Substitutions in a minibinder against an ANTAR domain protein

A tryptophan, with its broad indole ring, is the most distinctive residue of this largely helical site on an ANTAR domain-containing protein from Mycobacteriales. All structures and binding effects described here are model predictions, not experimental findings.

Target sequence: MIVVSDRLLDDTGTVTGTAGYYIDVTDTFAEHRREVIADALPEVFEDRAVIEQLKGILMYVYRISADRAFDVLRWRSQETNTKLRDLAARIVTELDTLPPGPPASRSQFDHLLLTAHERIPRHTDRHTRPA

Starting binder, 73 residues: SESLYEKAEKIVEKAQKNSPGGEFEFEFEEDKSLRELAQEAMKAYAKEAGKTGNYSFFMKAILELLELKSQLN

The predicted pose of the binder on its target:
Amino acid sequence: MIVVSDRLLDDTGTVTGTAGYYIDVTDTFAEHRREVIADALPEVFEDRAVIEQLKGILMYVYRISADRAFDVLRWRSQETNTKLRDLAARIVTELDTLPPGPPASRSQFDHLLLTAHERIPRHTDRHTRPA
Amino acid sequence: SESLYEKAEKIVEKAQKNSPGGEFEFEFEEDKSLRELAQEAMKAYAKEAGKTGNYSFFMKAILELLELKSQLN
């Protein structure tokens, strides 16, 4: 069980989940590295999360694709010389200061949310009867 | 079929023709790339939206130009 002191990290710096599986030397060493990466990355994960939240909102508001939604945010970030994460976080924080949308739009979204499961494609592996 | 430059010109002409107040003008310069012209138009429209308060009108034109720019990649 003694940890071999060598690390199994790729020299590319890749931080995939596979970094944790180069523990053919020691499990403790791989687990420590994975924990360090997760601890060091919480702000990075939160930055990515808020950007993805805003992309989804932009997609709905403007009826544009995820790529175009990102292009909008990137364009505003570049034009205002503001970090993408900071801009996204500010917009998301201020969303609740906007008036609510028209009631018909809310009702249409409620219907979509409550019925979308009925339109998931059924494959032969999902038969209508329980296993 | 219609070139991307012709599409860009139509987007700009439509925005100018229908601009609230009718005083905003933007013309493409032929010595600039289409990407540069689209970027300049988008910047001008965002500024005009702020000056006039007509955000949704100019944002519509901006989104059309952004879609056109994506076809240049």
């Amino acid at each position: 069980m003694i940890v071999v002191s060598d690390r199994l990290l790729d020299d590319t710096g890749t931080v995939t989940g596979t970094a944790g599986y180069y523990i053919d030397v020691t499990d403790t060493f791989a687990e420590h590295r994975r924990e360090v990466i997760a601890d060091a990355l919480p702000e990075v994960f939160e930055d990515r999360a808020v950007i993805e939240q805003l992309k989804g909102i932009l997609m709905y508001v403007y009826r544009i694709s995820a790529d175009r939604a990102f292009d909008v945010l990137r364009w505003r970030s570049q034009e205002t010389n503001t970090k993408l994460r900071d801009l996204a976080a500010r917009i998301v924080t201020e969303l609740d200061t906007l008036p609510p949308g028209p009631p018909a739009s809310r009702s249409q979204f409620d219907h979509l949310l409550l019925t979308a499961h009925e339109r998931i494609p059924r494959h032969t592996d999902r038969h209508t009867r329980p296993a | 079929s219609e070139s991307l430059y012709e599409k860009a010109e139509k987007i700009v002409e439509k925005a100018q023709k229908n601009s609230p107040g009718g005083e905003f003008e933007f013309e493409f310069e032929e010595d600039k790339s289409l990407r540069e012209l689209a970027q300049e138009a988008m910047k001008a429209y965002a500024k005009e939206a702020g000056k006039t308060g007509n955000y949704s009108f100019f944002m519509k034109a901006i989104l059309e130009l952004l879609e056109l720019k994506s076809q240049l990649n």

From the binder's second helix, M42 and A46 rest against that tryptophan, target W75, while K43 touches target E79. From its third helix, I62 also meets W75, M59 and L63 lie against target Y62, and L66 covers target D71 and V72. Binder E67 forms a salt bridge with target R68, which binder S70 also touches.

Substitutions are always in the binder. Each design is built from and compared with the parent sequence, meaning the best one so far.

Design 1. When M to V at position 42 is introduced, the predicted complex is much weaker. Methionine lies against target W75, whereas the valine design has no reliable placement on the target. A short, branched side chain may be unable to reach the ring.

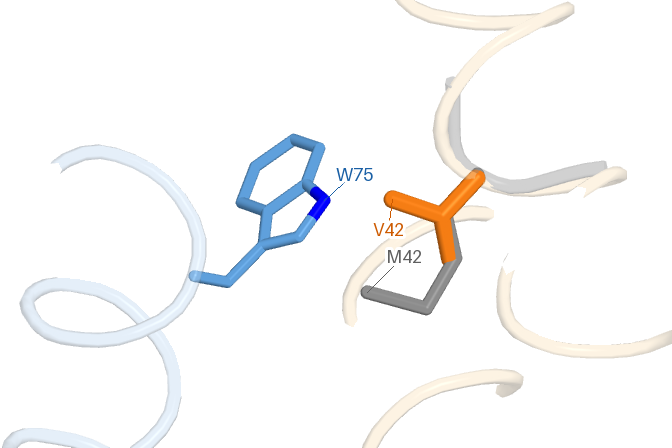
M to V at position 42 beside target W75, overlaid on the parent pose, with the old side chain gray, the new one orange and the target blue. Here and below, any dashes link polar atoms that lie close in one sampled model; the text counts only contacts that most of the models share.

Design 2. The binder with M to R at position 42 is a much weaker predicted hit than the parent sequence. The methionine contact with target W75 gives way to an uncertain binding mode. Arginine is long but charged, so this result and the last suggest a need for both reach and nonpolar character.

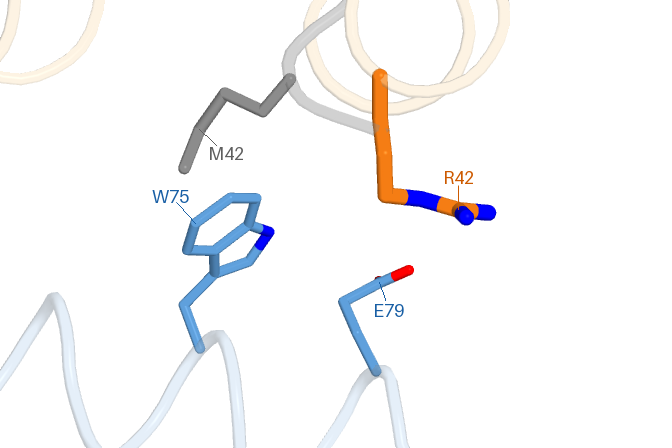
M to R at position 42, overlaid on the parent pose, with target W75 and E79.

Design 3. For the binder carrying M to E at position 59, I to L at 62, L to V at 66 and S to Q at 70, predicted association is strongly disfavored. The original residues touch target Y62, W75, D71, V72 and R68, and the variant cannot be placed with confidence. Adding charge and reshaping the nonpolar face could both hurt, but their effects cannot be separated.

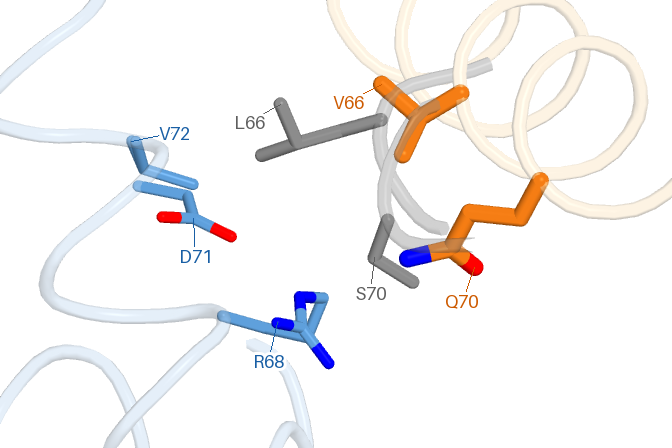
L to V at position 66 and S to Q at 70, overlaid on the parent pose, with target R68, D71 and V72.

Design 4. With M to V at position 42, K to R at 43, A to W at 46 and L to M at 63, the modelled complex is much weaker. No dependable arrangement replaces the old contacts with target W75, E79 and Y62. Tryptophan may crowd the space alanine occupies, but V42 is already damaging alone, so little can be said of the others.

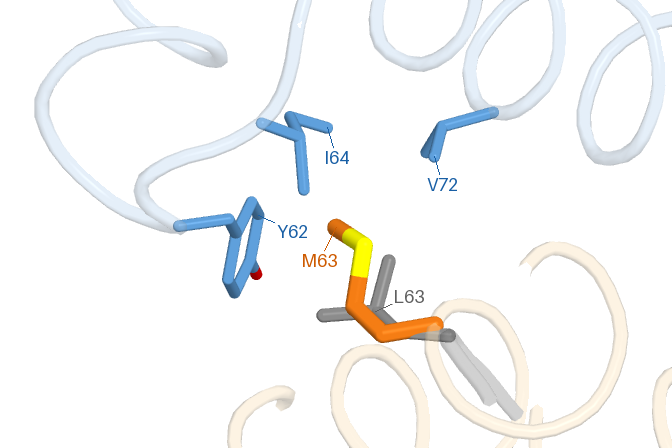
L to M at position 63, overlaid on the parent pose, with target Y62, I64 and V72.

Design 5. Combining M to V at position 42, K to S at 43, L to W at 66 and S to W at 70 gives a far weaker predicted hit. The parent's contacts run from target E79 to R68, while the variant has no settled position. The bulky rings may fit poorly, though V42 again obscures their effect.

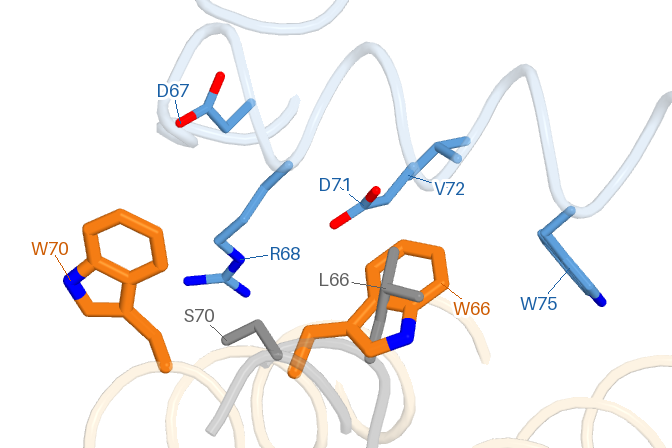
L to W at position 66 and S to W at 70, with target D67, R68, D71, V72 and W75.

Design 6. With M to A at position 42, K to S at 43, L to R at 63 and E to R at 67, computed association is heavily disfavored. The binding mode is again unresolved. Plausible causes include less side chain to cover target W75 and E79, a new charge near target Y62, and a positive residue replacing the salt-bridge partner of target R68.

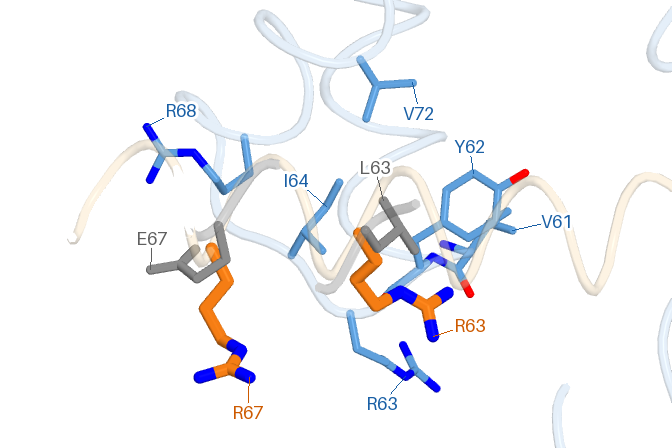
L to R at position 63 and E to R at 67, overlaid on the parent pose, with target V61, Y62, R63, I64, R68 and V72.

Design 7. When S to T at position 70 is introduced, the predicted complex is weaker. Both residues touch target R68, so the contacts do not explain the loss. Threonine's branch may sit less comfortably in the helix.

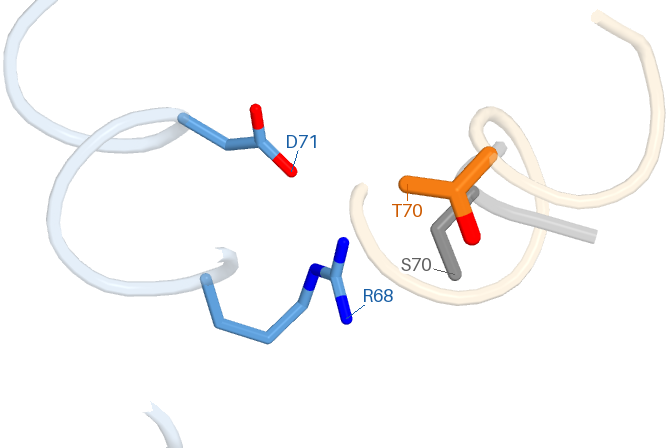
S to T at position 70, with target R68 and D71.

Design 8. The binder with G to M at position 50 is a stronger predicted hit and becomes the parent sequence. Neither residue makes lasting contact with the target. Methionine favors helices more than glycine does, so it may steady the second helix, which carries binder M42 and A46.

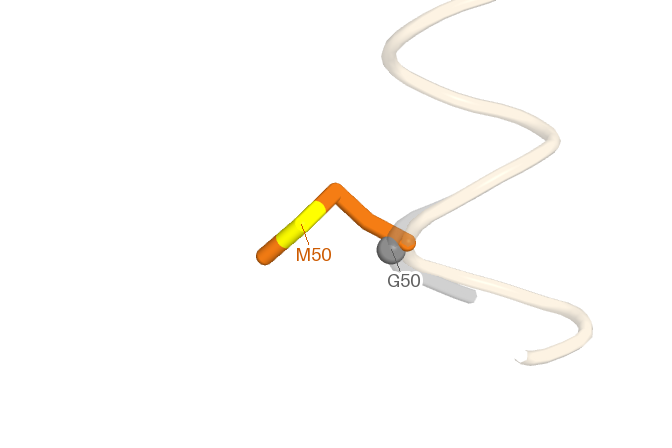
G to M at position 50, with no target residue near enough to draw.

Design 9. For the binder carrying K to Q at position 43, A to S at 46, L to M at 63 and E to H at 67, predicted association is disfavored. Q43 only grazes target E79, and H67 touches target R68 without the salt bridge. S46 still meets target W75, and M63 reaches target V72 as well as Y62. Lost charge pairing may outweigh that extra contact, although no substitution is isolated.

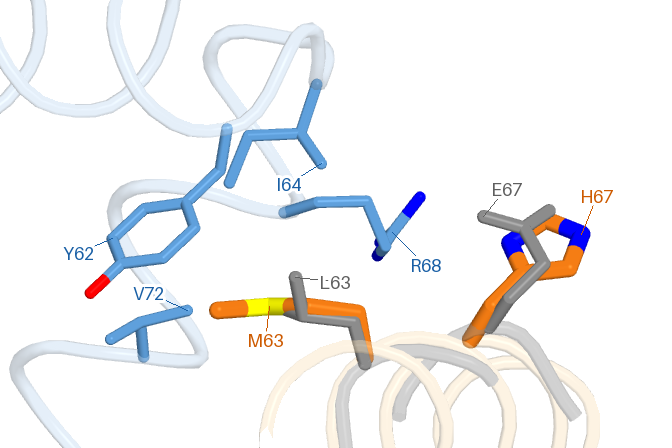
L to M at position 63 and E to H at 67, with target Y62, I64, R68 and V72.

Design 10. With S to E at position 70, the modelled complex is much weaker. Glutamate touches target R68 as serine does, but also brings a negative charge close to target D71. Repulsion between the two acids is a likely cause.

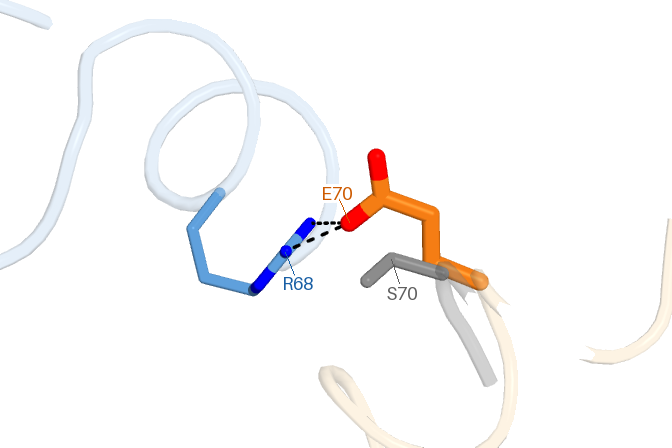
S to E at position 70, with target R68.

Design 11. Combining E to Q at position 36, K to R at 43, L to I at 63 and L to I at 68 gives a stronger predicted hit, and all four enter the parent sequence. Where lysine simply touches target E79, arginine forms a salt bridge. I63 keeps the contact with target Y62, and binder positions 36 and 68 have no consistent target contact before or after. The new bridge is an appealing explanation, but the gain belongs to the set.

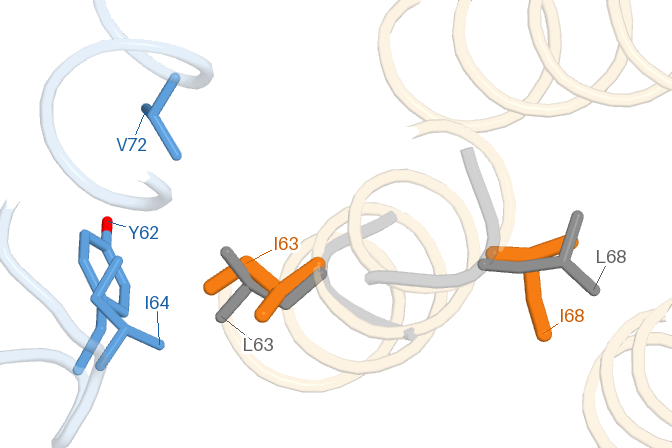
L to I at positions 63 and 68, with target Y62, I64 and V72.

Design 12. For the binder carrying S to A at position 70, predicted association is on par with the parent sequence, which is retained. Serine now only brushes target R68 and D71. Alanine rests against R68, while binder E67 trades its salt bridge with R68 for simple packing. These shifts may offset each other, and the serine hydroxyl appears dispensable.

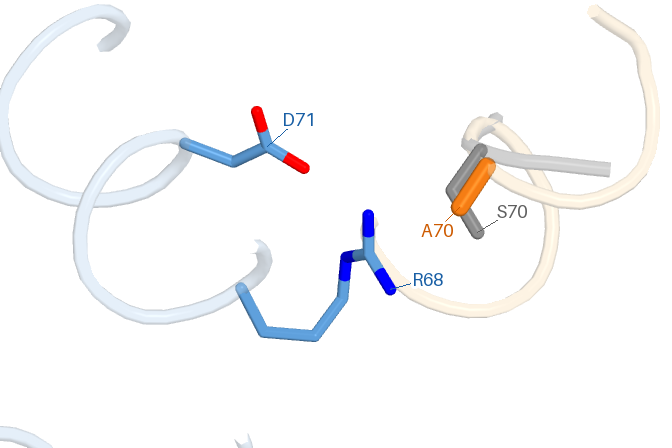
S to A at position 70, with target R68 and D71.

Design 13. When Y to I at position 45 is introduced, the predicted complex is tighter, and this becomes the parent sequence. Neither residue engages the target steadily, but binder E67 gains packing against target R68. Isoleucine may act indirectly, by adjusting how the binder's helices fit together.

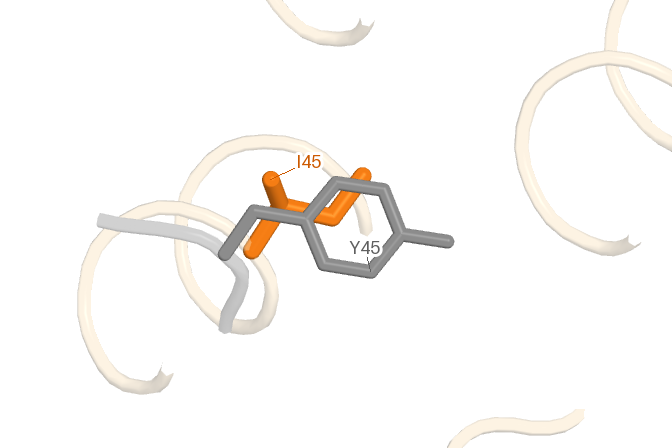
Y to I at position 45, with no target residue near enough to draw.

Design 14. The binder with K to S at position 14 is a comparable predicted hit, so lysine stays. This position in the first helix has no persistent target contact with either residue, which fits the lack of effect.

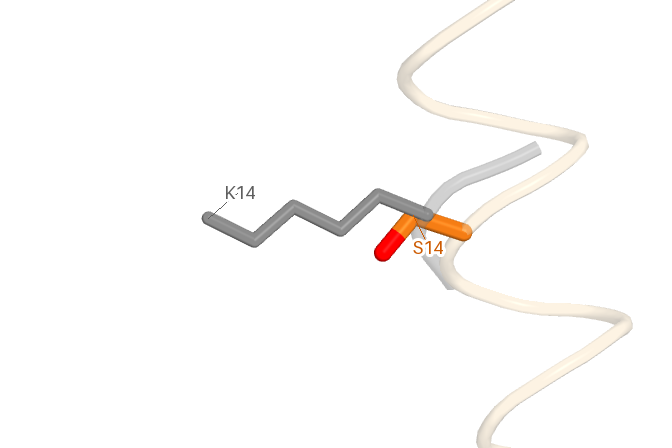
K to S at position 14, with no target residue near enough to draw.

Design 15. For the binder carrying E to D at position 48, computed association is strongly disfavored. Glutamate has no regular target contact, yet the aspartate design cannot be reliably positioned. The interface offers no explanation, though aspartate is a poorer helix former and may unsettle the second helix.

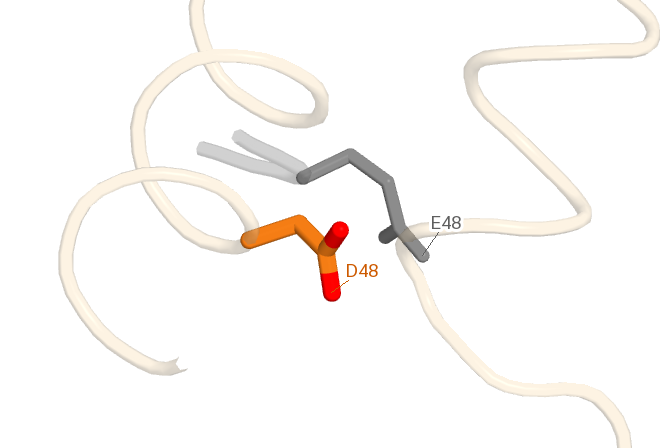
E to D at position 48, overlaid on the parent pose, with no target residue near enough to draw.

Design 16. When M to I at position 59 is introduced, the predicted complex is much weaker. Isoleucine still meets target Y62, and binder I63 gains contact with target I64, but binder E67 loses its packing against target R68. The stiffer, branched side chain may shift how the third helix sits.

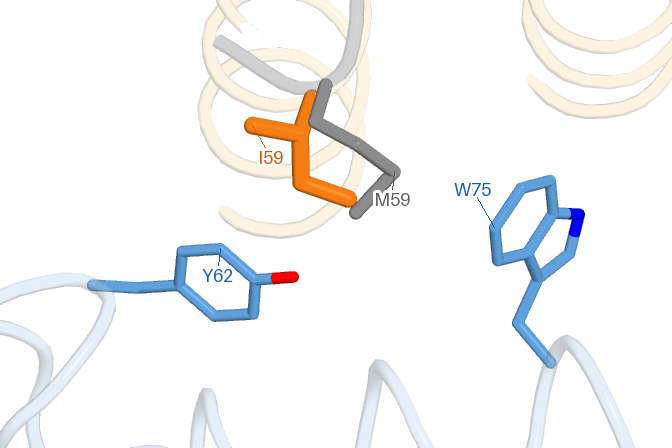
M to I at position 59, with target Y62 and W75.

The best binder overall is design 13, predicted to bind far better than the start and with a confidently modelled interface. It carries E to Q at position 36, K to R at 43, Y to I at 45, G to M at 50, and L to I at 63 and 68.

Final sequence: SESLYEKAEKIVEKAQKNSPGGEFEFEFEEDKSLRQLAQEAMRAIAKEAMKTGNYSFFMKAIIELLEIKSQLN

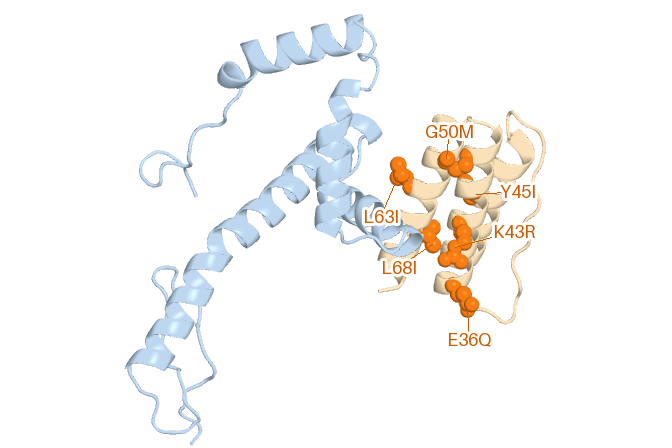
The whole final complex, with the target pale blue, the binder pale orange and side chains that differ from the start as orange spheres.

For this target, the predictions favor a nonpolar center flanked by complementary charges. Binder M42, A46 and I62 cover target W75, binder M59 and I63 meet target Y62, and binder L66 lies over target D71 and V72. The flexible methionines at 42 and 59 have the clearest support, since the other residues in this group change only in combination. On the flanks, binder R43 forms a salt bridge and Q39 a hydrogen bond with target E79, while binder E67 both packs and pairs with target R68.

Position 70 favors a small, neutral serine or alanine. Away from direct contact, the predictions prefer I45, M50 and E48, possibly because they support the binder's fold. They argue against valine or arginine at 42, isoleucine at 59, aspartate at 48, and threonine or especially glutamate at 70.